Q: The target is Na+/H+ antiporter subunit E from Nitriliruptor: MPRLLTKPLRILYAVGYFLVELVLANLRLATDIAVPGRLPATKGIIRVTTAARTPAEVWVVANAISMTPGTLTLETDAEHHHLYVHTLYAQDRAAFTKQIHALESALLGAMR

The starting minibinder is: SNYEVDVIHFKAKIKPQIQFILEIMAMILKAAGSSLYDDVVKAADENRKEVDALKKELVEASRAAGNPVDEIQ

Structure prediction before any mutation:
Amino acid sequence: MPRLLTKPLRILYAVGYFLVELVLANLRLATDIAVPGRLPATKGIIRVTTAARTPAEVWVVANAISMTPGTLTLETDAEHHHLYVHTLYAQDRAAFTKQIHALESALLGAMR
Amino acid sequence: SNYEVDVIHFKAKIKPQIQFILEIMAMILKAAGSSLYDDVVKAADENRKEVDALKKELVEASRAAGNPVDEIQ
Repeated sequence: MPRLLTKPLRILYAVGYFLVELVLANLRLATDIAVPGRLPATKGIIRVTTAARTPAEVWVVANAISMTPGTLTLETDAEHHHLYVHTLYAQDRAAFTKQIHALESALLGAMR
Repeated sequence: SNYEVDVIHFKAKIKPQIQFILEIMAMILKAAGSSLYDDVVKAADENRKEVDALKKELVEASRAAGNPVDEIQ
């Protein structure tokens, strides 16, 4: 497979792409904060039940949430299987929770 | 205020990105047997403390602004 022989180049490209997207996401968030009316009025800290069970699963899910624009994992409670997430977009808690569960499901599907 | 919450959220987001990068670097340096491993681990620990402090500040600012806060147990 010629693509296996180019694996180091694909990894470098993926790392570069990730870093660029990370910078752009931070710039977008900064402009949203600076421009009046861009962010919705409702922010909040929402408790989300997680299906993550191992420390590695919790680590991956928590970090992915924190890298999602406008969301940040504040705390994990492995004993009760909760994640506490701050969001700038808390108008629809049900939609937010559904979005987080979809992300979690994709990540855990890849890890398991 | 909501603006204060937004600013603290942004600050609190940058440090976890740095934390993730430092943790990846530490894994690579450990595998390579590099003497830089201890330095990177120390930097990651210091950054994590800053992250924890900013997260606490964010919770306090959220409560002061009257935002909904699900209680952390």

A: Every structure and outcome here is a computed prediction, with nothing measured in a lab.

Q: With that minibinder as the template, is binding lost with the substitutions K55→R and V69→I?

A: No, it's predicted to be preserved, and the template stays. In the binder's second helix, R55 hydrogen-bonds to the target's T73 backbone and rests against L74, just as lysine does. In the binder's tail loop, I69 meets target I45 as valine does.

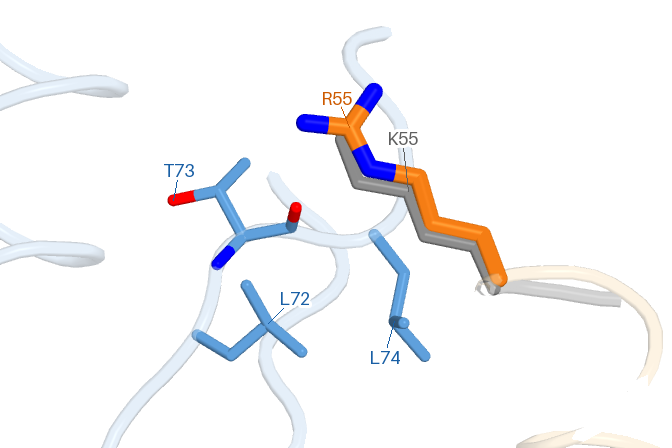
K55→R beside target L72, T73 and L74, with the old side chain gray, the new one orange and target residues blue. Dashes in these pictures mark polar contacts in a single prediction; the text follows the consensus of the predictions, so the two can differ.

Q: Would I21→A, S62→Y and V69→I tighten or loosen the grip on the target?

A: Loosen it greatly, by prediction, with no reliable bound arrangement emerging. In the template, I21 only grazes target L19, and S62 grazes target I45 and H86. Since V69→I is tolerated in the previous mutant, crowding by tyrosine or the loss of I21's bulk is more suspect.

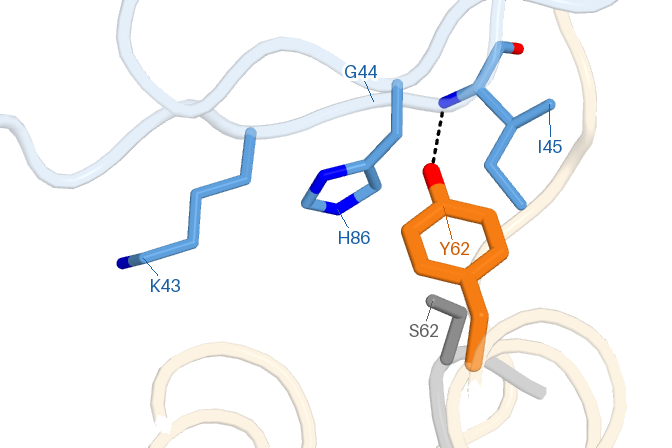
S62→Y beside target K43, G44, I45 and H86.

Q: How would binding shift if the binder took on E23→L and S62→K?

A: It would likely weaken sharply, and the predicted placement is uncertain. Leucine cannot make E23's hydrogen bond to target W59, and a long, positive lysine may fit poorly near target I45 and H86. Either could be responsible.

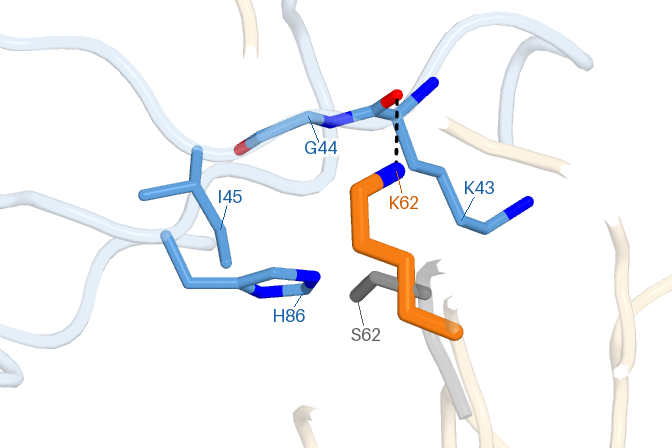
S62→K beside target K43, G44, I45 and H86.

Q: Suppose someone swapped in K13→S. Would that be an upgrade for binding?

A: No, more of a wash in the predictions, so K13 stays. From the first helix, it touches target L29 and hydrogen-bonds to the backbone of S66, T68 and T71. Serine bonds instead to target N26 and the G70 backbone, which may compensate.

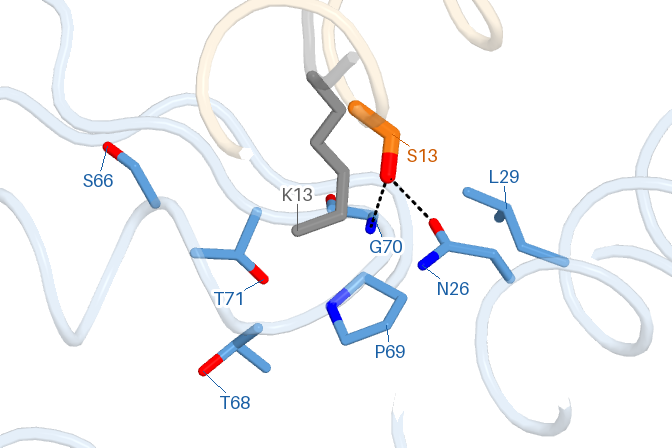
K13→S amid target N26, L29, S66, T68, G70 and T71.

Q: True or false: the S62→T mutant binds less tightly than the template does.

A: False; it's predicted to bind far more tightly and becomes the template. Where serine hardly reaches the target from the second helix, threonine nestles against G44, I45 and H86 and hydrogen-bonds to H86. Its extra methyl probably fills a small gap and orients the hydroxyl. Binder V5 and N67 also gain interactions with target K43.

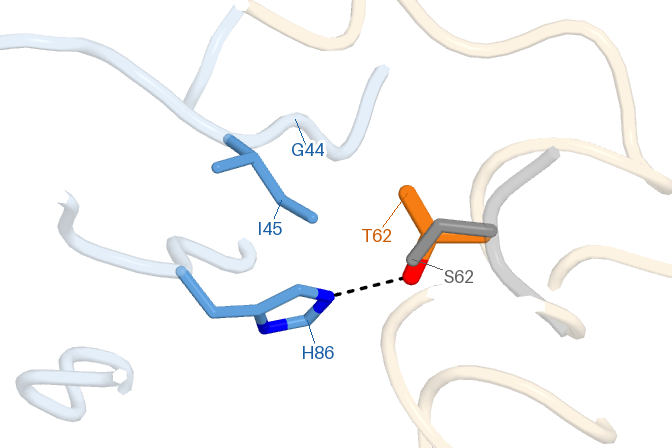
S62→T beside target G44, I45 and H86.

Q: Is binding lost with the binder's L29→A?

A: No, it's expected to hold, and the template is unchanged. Neither side chain at this first-helix position makes lasting contact with the target.

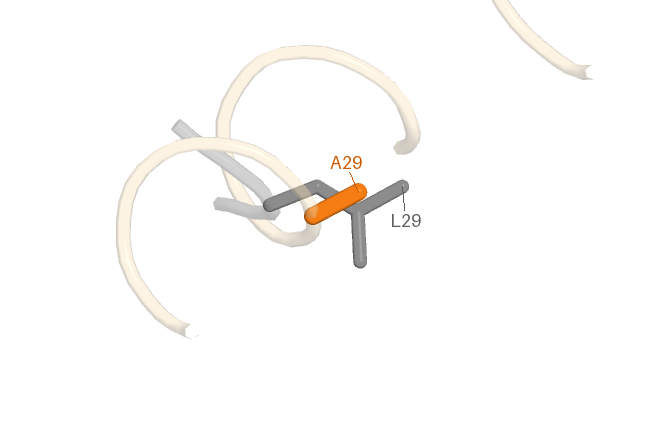
The binder's L29→A, with no target residue close enough to draw.

Q: Would N2→E, E23→F and K55→V tighten or loosen the grip?

A: Loosen it considerably, as modelled. E2 gains a salt bridge to target K43 but gives up asparagine's hydrogen bond to the A41 backbone. F23 loses target W59, and V55 still touches target L74 but cannot bond to the T73 backbone. Together, these losses seem to outweigh the new charge pair.

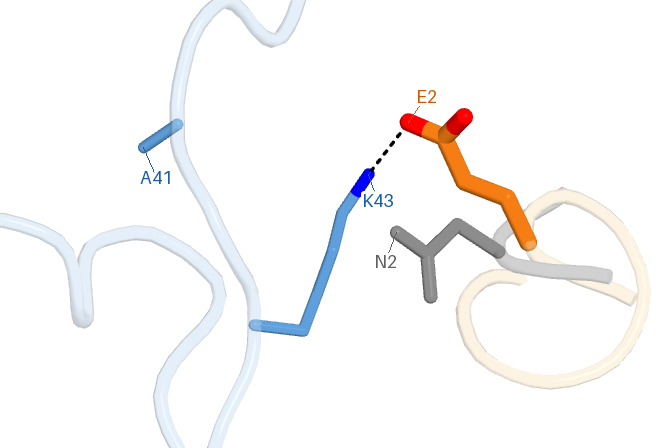
N2→E beside target A41 and K43.

Q: How would binding shift with N2→Q alone?

A: It's predicted to weaken. The longer amide, at the start of the first helix, loses the bond to target A41 and only brushes K43. Binder N67 also loses its bond to the target's K43 backbone.

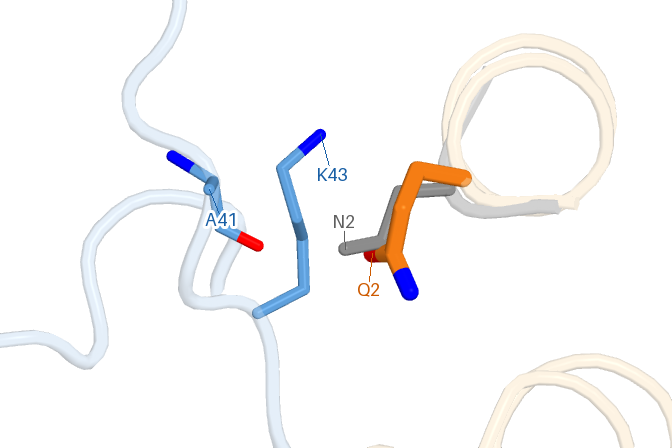
N2→Q beside target A41 and K43.

Q: Suppose someone paired N2→Q with V51→A. Would that be an upgrade?

A: Yes, a predicted upgrade, and both enter the template. Here Q2 keeps asparagine's bond to target A41 and its contact with K43. Since N2→Q alone does harm, V51→A appears to make the difference, yet neither residue at 51 steadily touches the target. The contacts don't explain the gain.

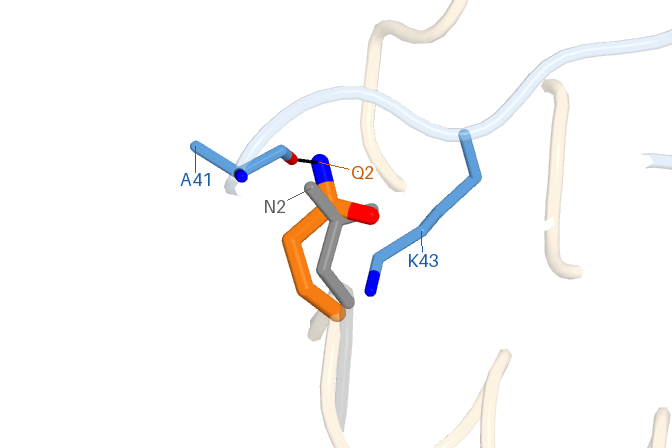
N2→Q in the double mutant, beside target A41 and K43.

Q: True or false: a mutant with E60→K, D70→F and I72→L binds less tightly than the template.

A: True, far less tightly by prediction. In the tail, F70 keeps the backbone pairing with target I45 but loses aspartate's salt bridge to R93 and hydrogen bond to the R47 backbone. Binder L72 retains target Y84 but loses E75, while position 60 has no stable contact either way. D70→F is the leading suspect, though this mutant can't isolate it.

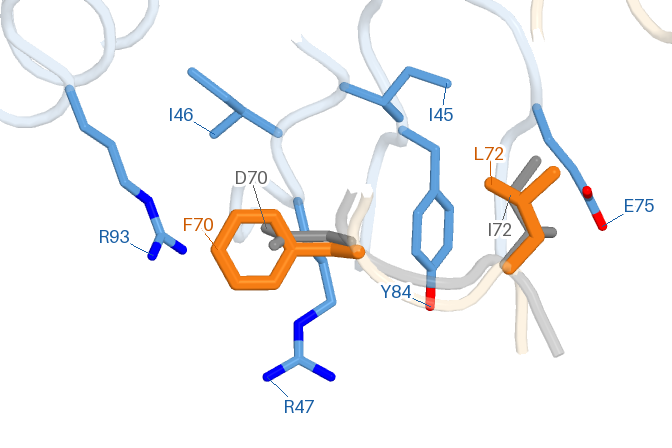
D70→F and I72→L near target I45, I46, R47, E75, Y84 and R93.

Q: Is binding lost with P16→N, M27→Y and I72→L?

A: No, predicted binding improves, and all three join the template. N16 keeps proline's contact with target L72 and adds a hydrogen bond to S66; removing proline may also relax the first helix. Position 27 stays off the interface, and the binder's L72 meets target E75 and Y84 as isoleucine does. The credit can't be assigned to one substitution.

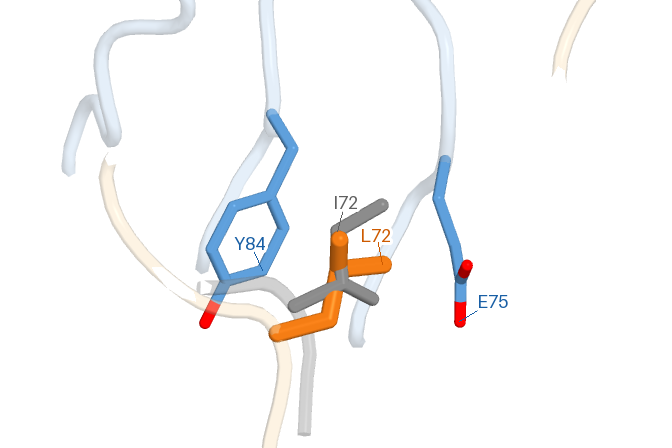
I72→L beside target E75 and Y84.

Q: Would D70→F by itself tighten or loosen the grip?

A: Loosen it severely, the predictions say. The backbone pairing with target I45 survives, but the R93 salt bridge and the bond to the R47 backbone disappear again. An aromatic ring supplies neither the negative charge nor the oxygens this site apparently favors.

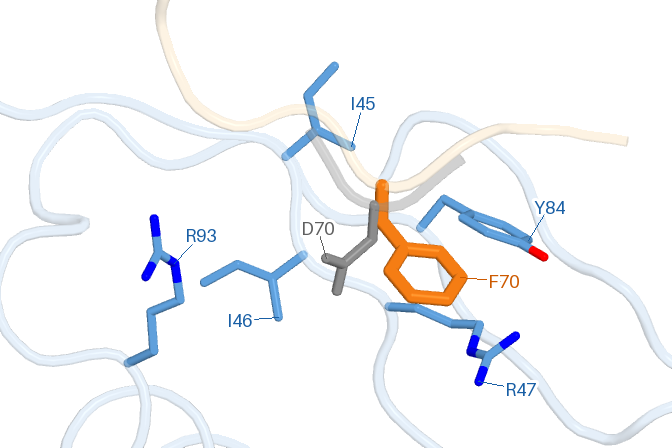
D70→F near target I45, I46, R47, Y84 and R93.

Q: How would binding shift with I24→V and L72→I?

A: It would probably not shift, as computed, so the template stands. Binder position 24 still touches target W59, and 72 still touches target E75 and Y84. Both seem to accept similar branched hydrophobic residues.

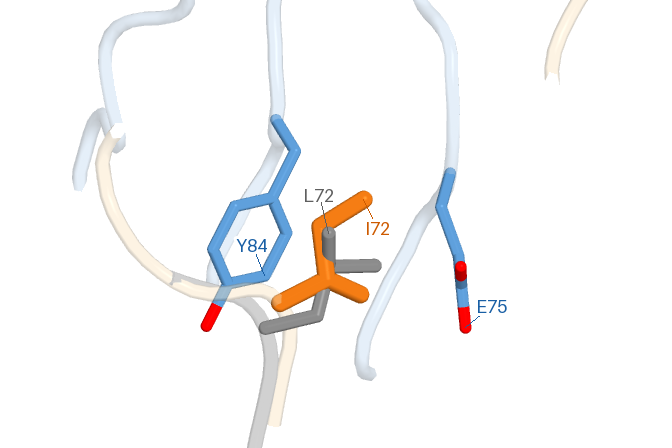
L72→I beside target E75 and Y84.

Q: Suppose someone swapped in D6→F and F20→T. Is that an upgrade?

A: No, a predicted downgrade. F6 lies against target L39, K43 and L88 but forfeits aspartate's salt bridge to K43. Farther along the first helix, T20 hydrogen-bonds to target N63 and keeps W59, but loses phenylalanine's reach to F18 and M67. The missing charge, the smaller hydrophobic surface or both may matter.

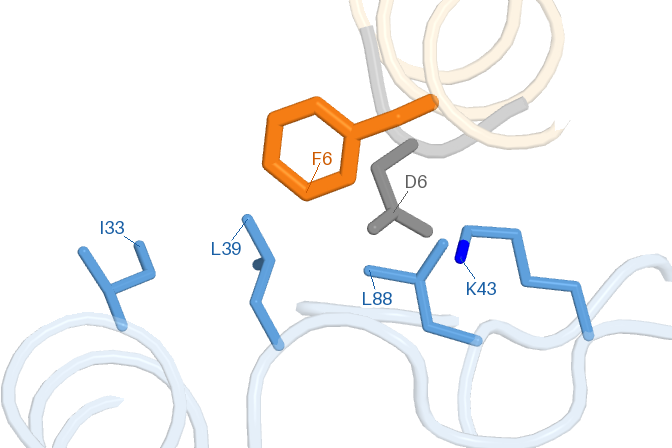
D6→F near target I33, L39, K43 and L88.

Q: True or false: the mutant with D70→E and L72→I binds less tightly than the template.

A: True, its modelled binding is weaker. Glutamate keeps aspartate's interactions, including the salt bridge to target R93. However, binder I72 loses target E75, and binder Q2 and N67 lose interactions with target K43. As L72→I is tolerated alongside I24→V, the longer acid may be nudging the tail out of place.

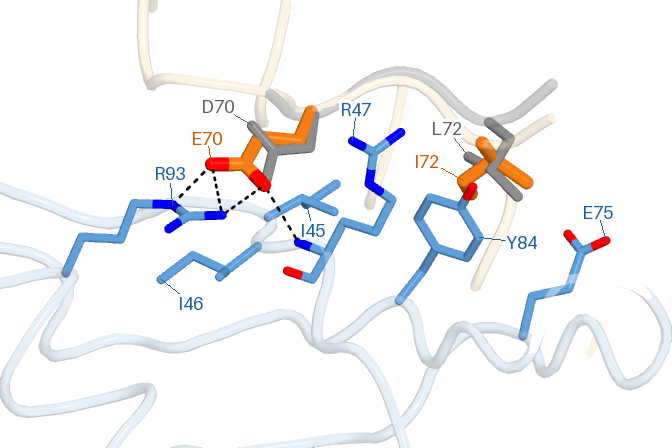
D70→E and L72→I near target I45, I46, R47, E75, Y84 and R93.

Q: Is binding lost with A12→V and Q17→G?

A: Yes, predicted binding declines steeply. V12 sits more fully against target L72 than alanine does, but G17 loses glutamine's hydrogen bond to target N26 and its contacts with L22 and M67. Glycine can also destabilize a helix, making it the likelier cause, though valine may contribute.

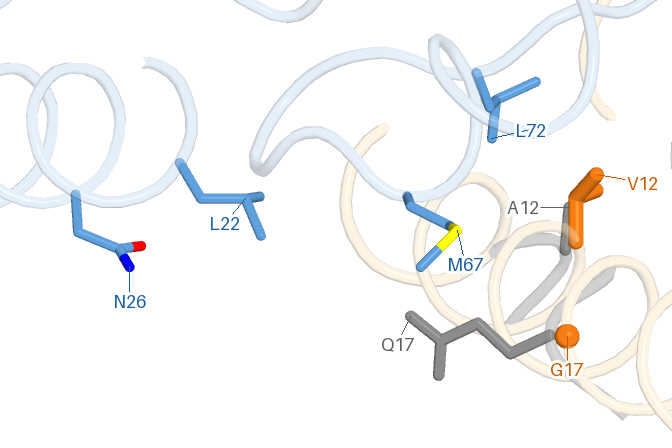
Q17→G and A12→V near target L22, N26, M67 and L72.

Q: Which design comes out best overall?

A: The template carrying N2→Q, P16→N, M27→Y, V51→A, S62→T and I72→L. It is predicted to bind far better than the starting design, with a confidently modelled interface.

Its sequence is: SQYEVDVIHFKAKIKNQIQFILEIMAYILKAAGSSLYDDVVKAADENRKEADALKKELVEATRAAGNPVDELQ

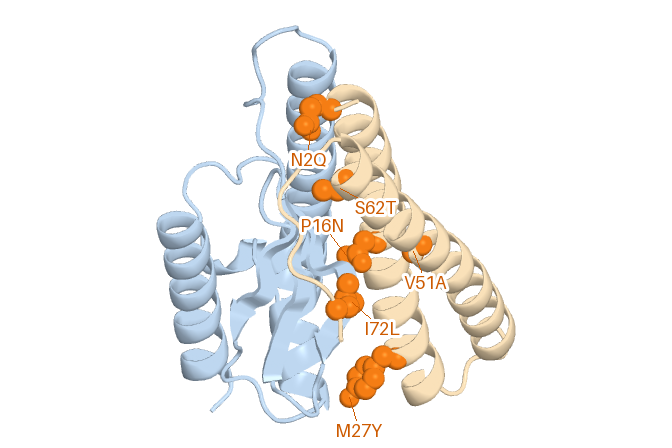
The whole final complex, with the target pale blue, the binder pale orange and side chains that differ from the start as orange spheres.

Q: What does this target want from a binder?

A: The predictions most clearly favor threonine at binder position 62, small and polar against target G44, I45 and H86, and aspartate at 70, reaching target R93 while the tail's backbone pairs with I45.

Along the first helix, the favored design sets F10 against target L29, A30 and I33, and F20 against target F18, W59 and M67. Its polar residues have matching partners: D6, H9, N16, Q17 and E23 meet target K43, H86, S66, N26 and W59, respectively. None of these binder residues is varied alone, so their individual worth is less certain. Lysine or arginine appears to suit 55, and branched hydrophobic residues suit 24, 69 and 72.

The predictions disfavor phenylalanine at 70, probably glutamate there too, and glutamine at 2 without alanine at 51. On the evidence of combined substitutions, they also discourage large residues at 62, glycine at 17, a small side chain at 20, and trading the polar links at 6, 23 and 55 for hydrophobic ones.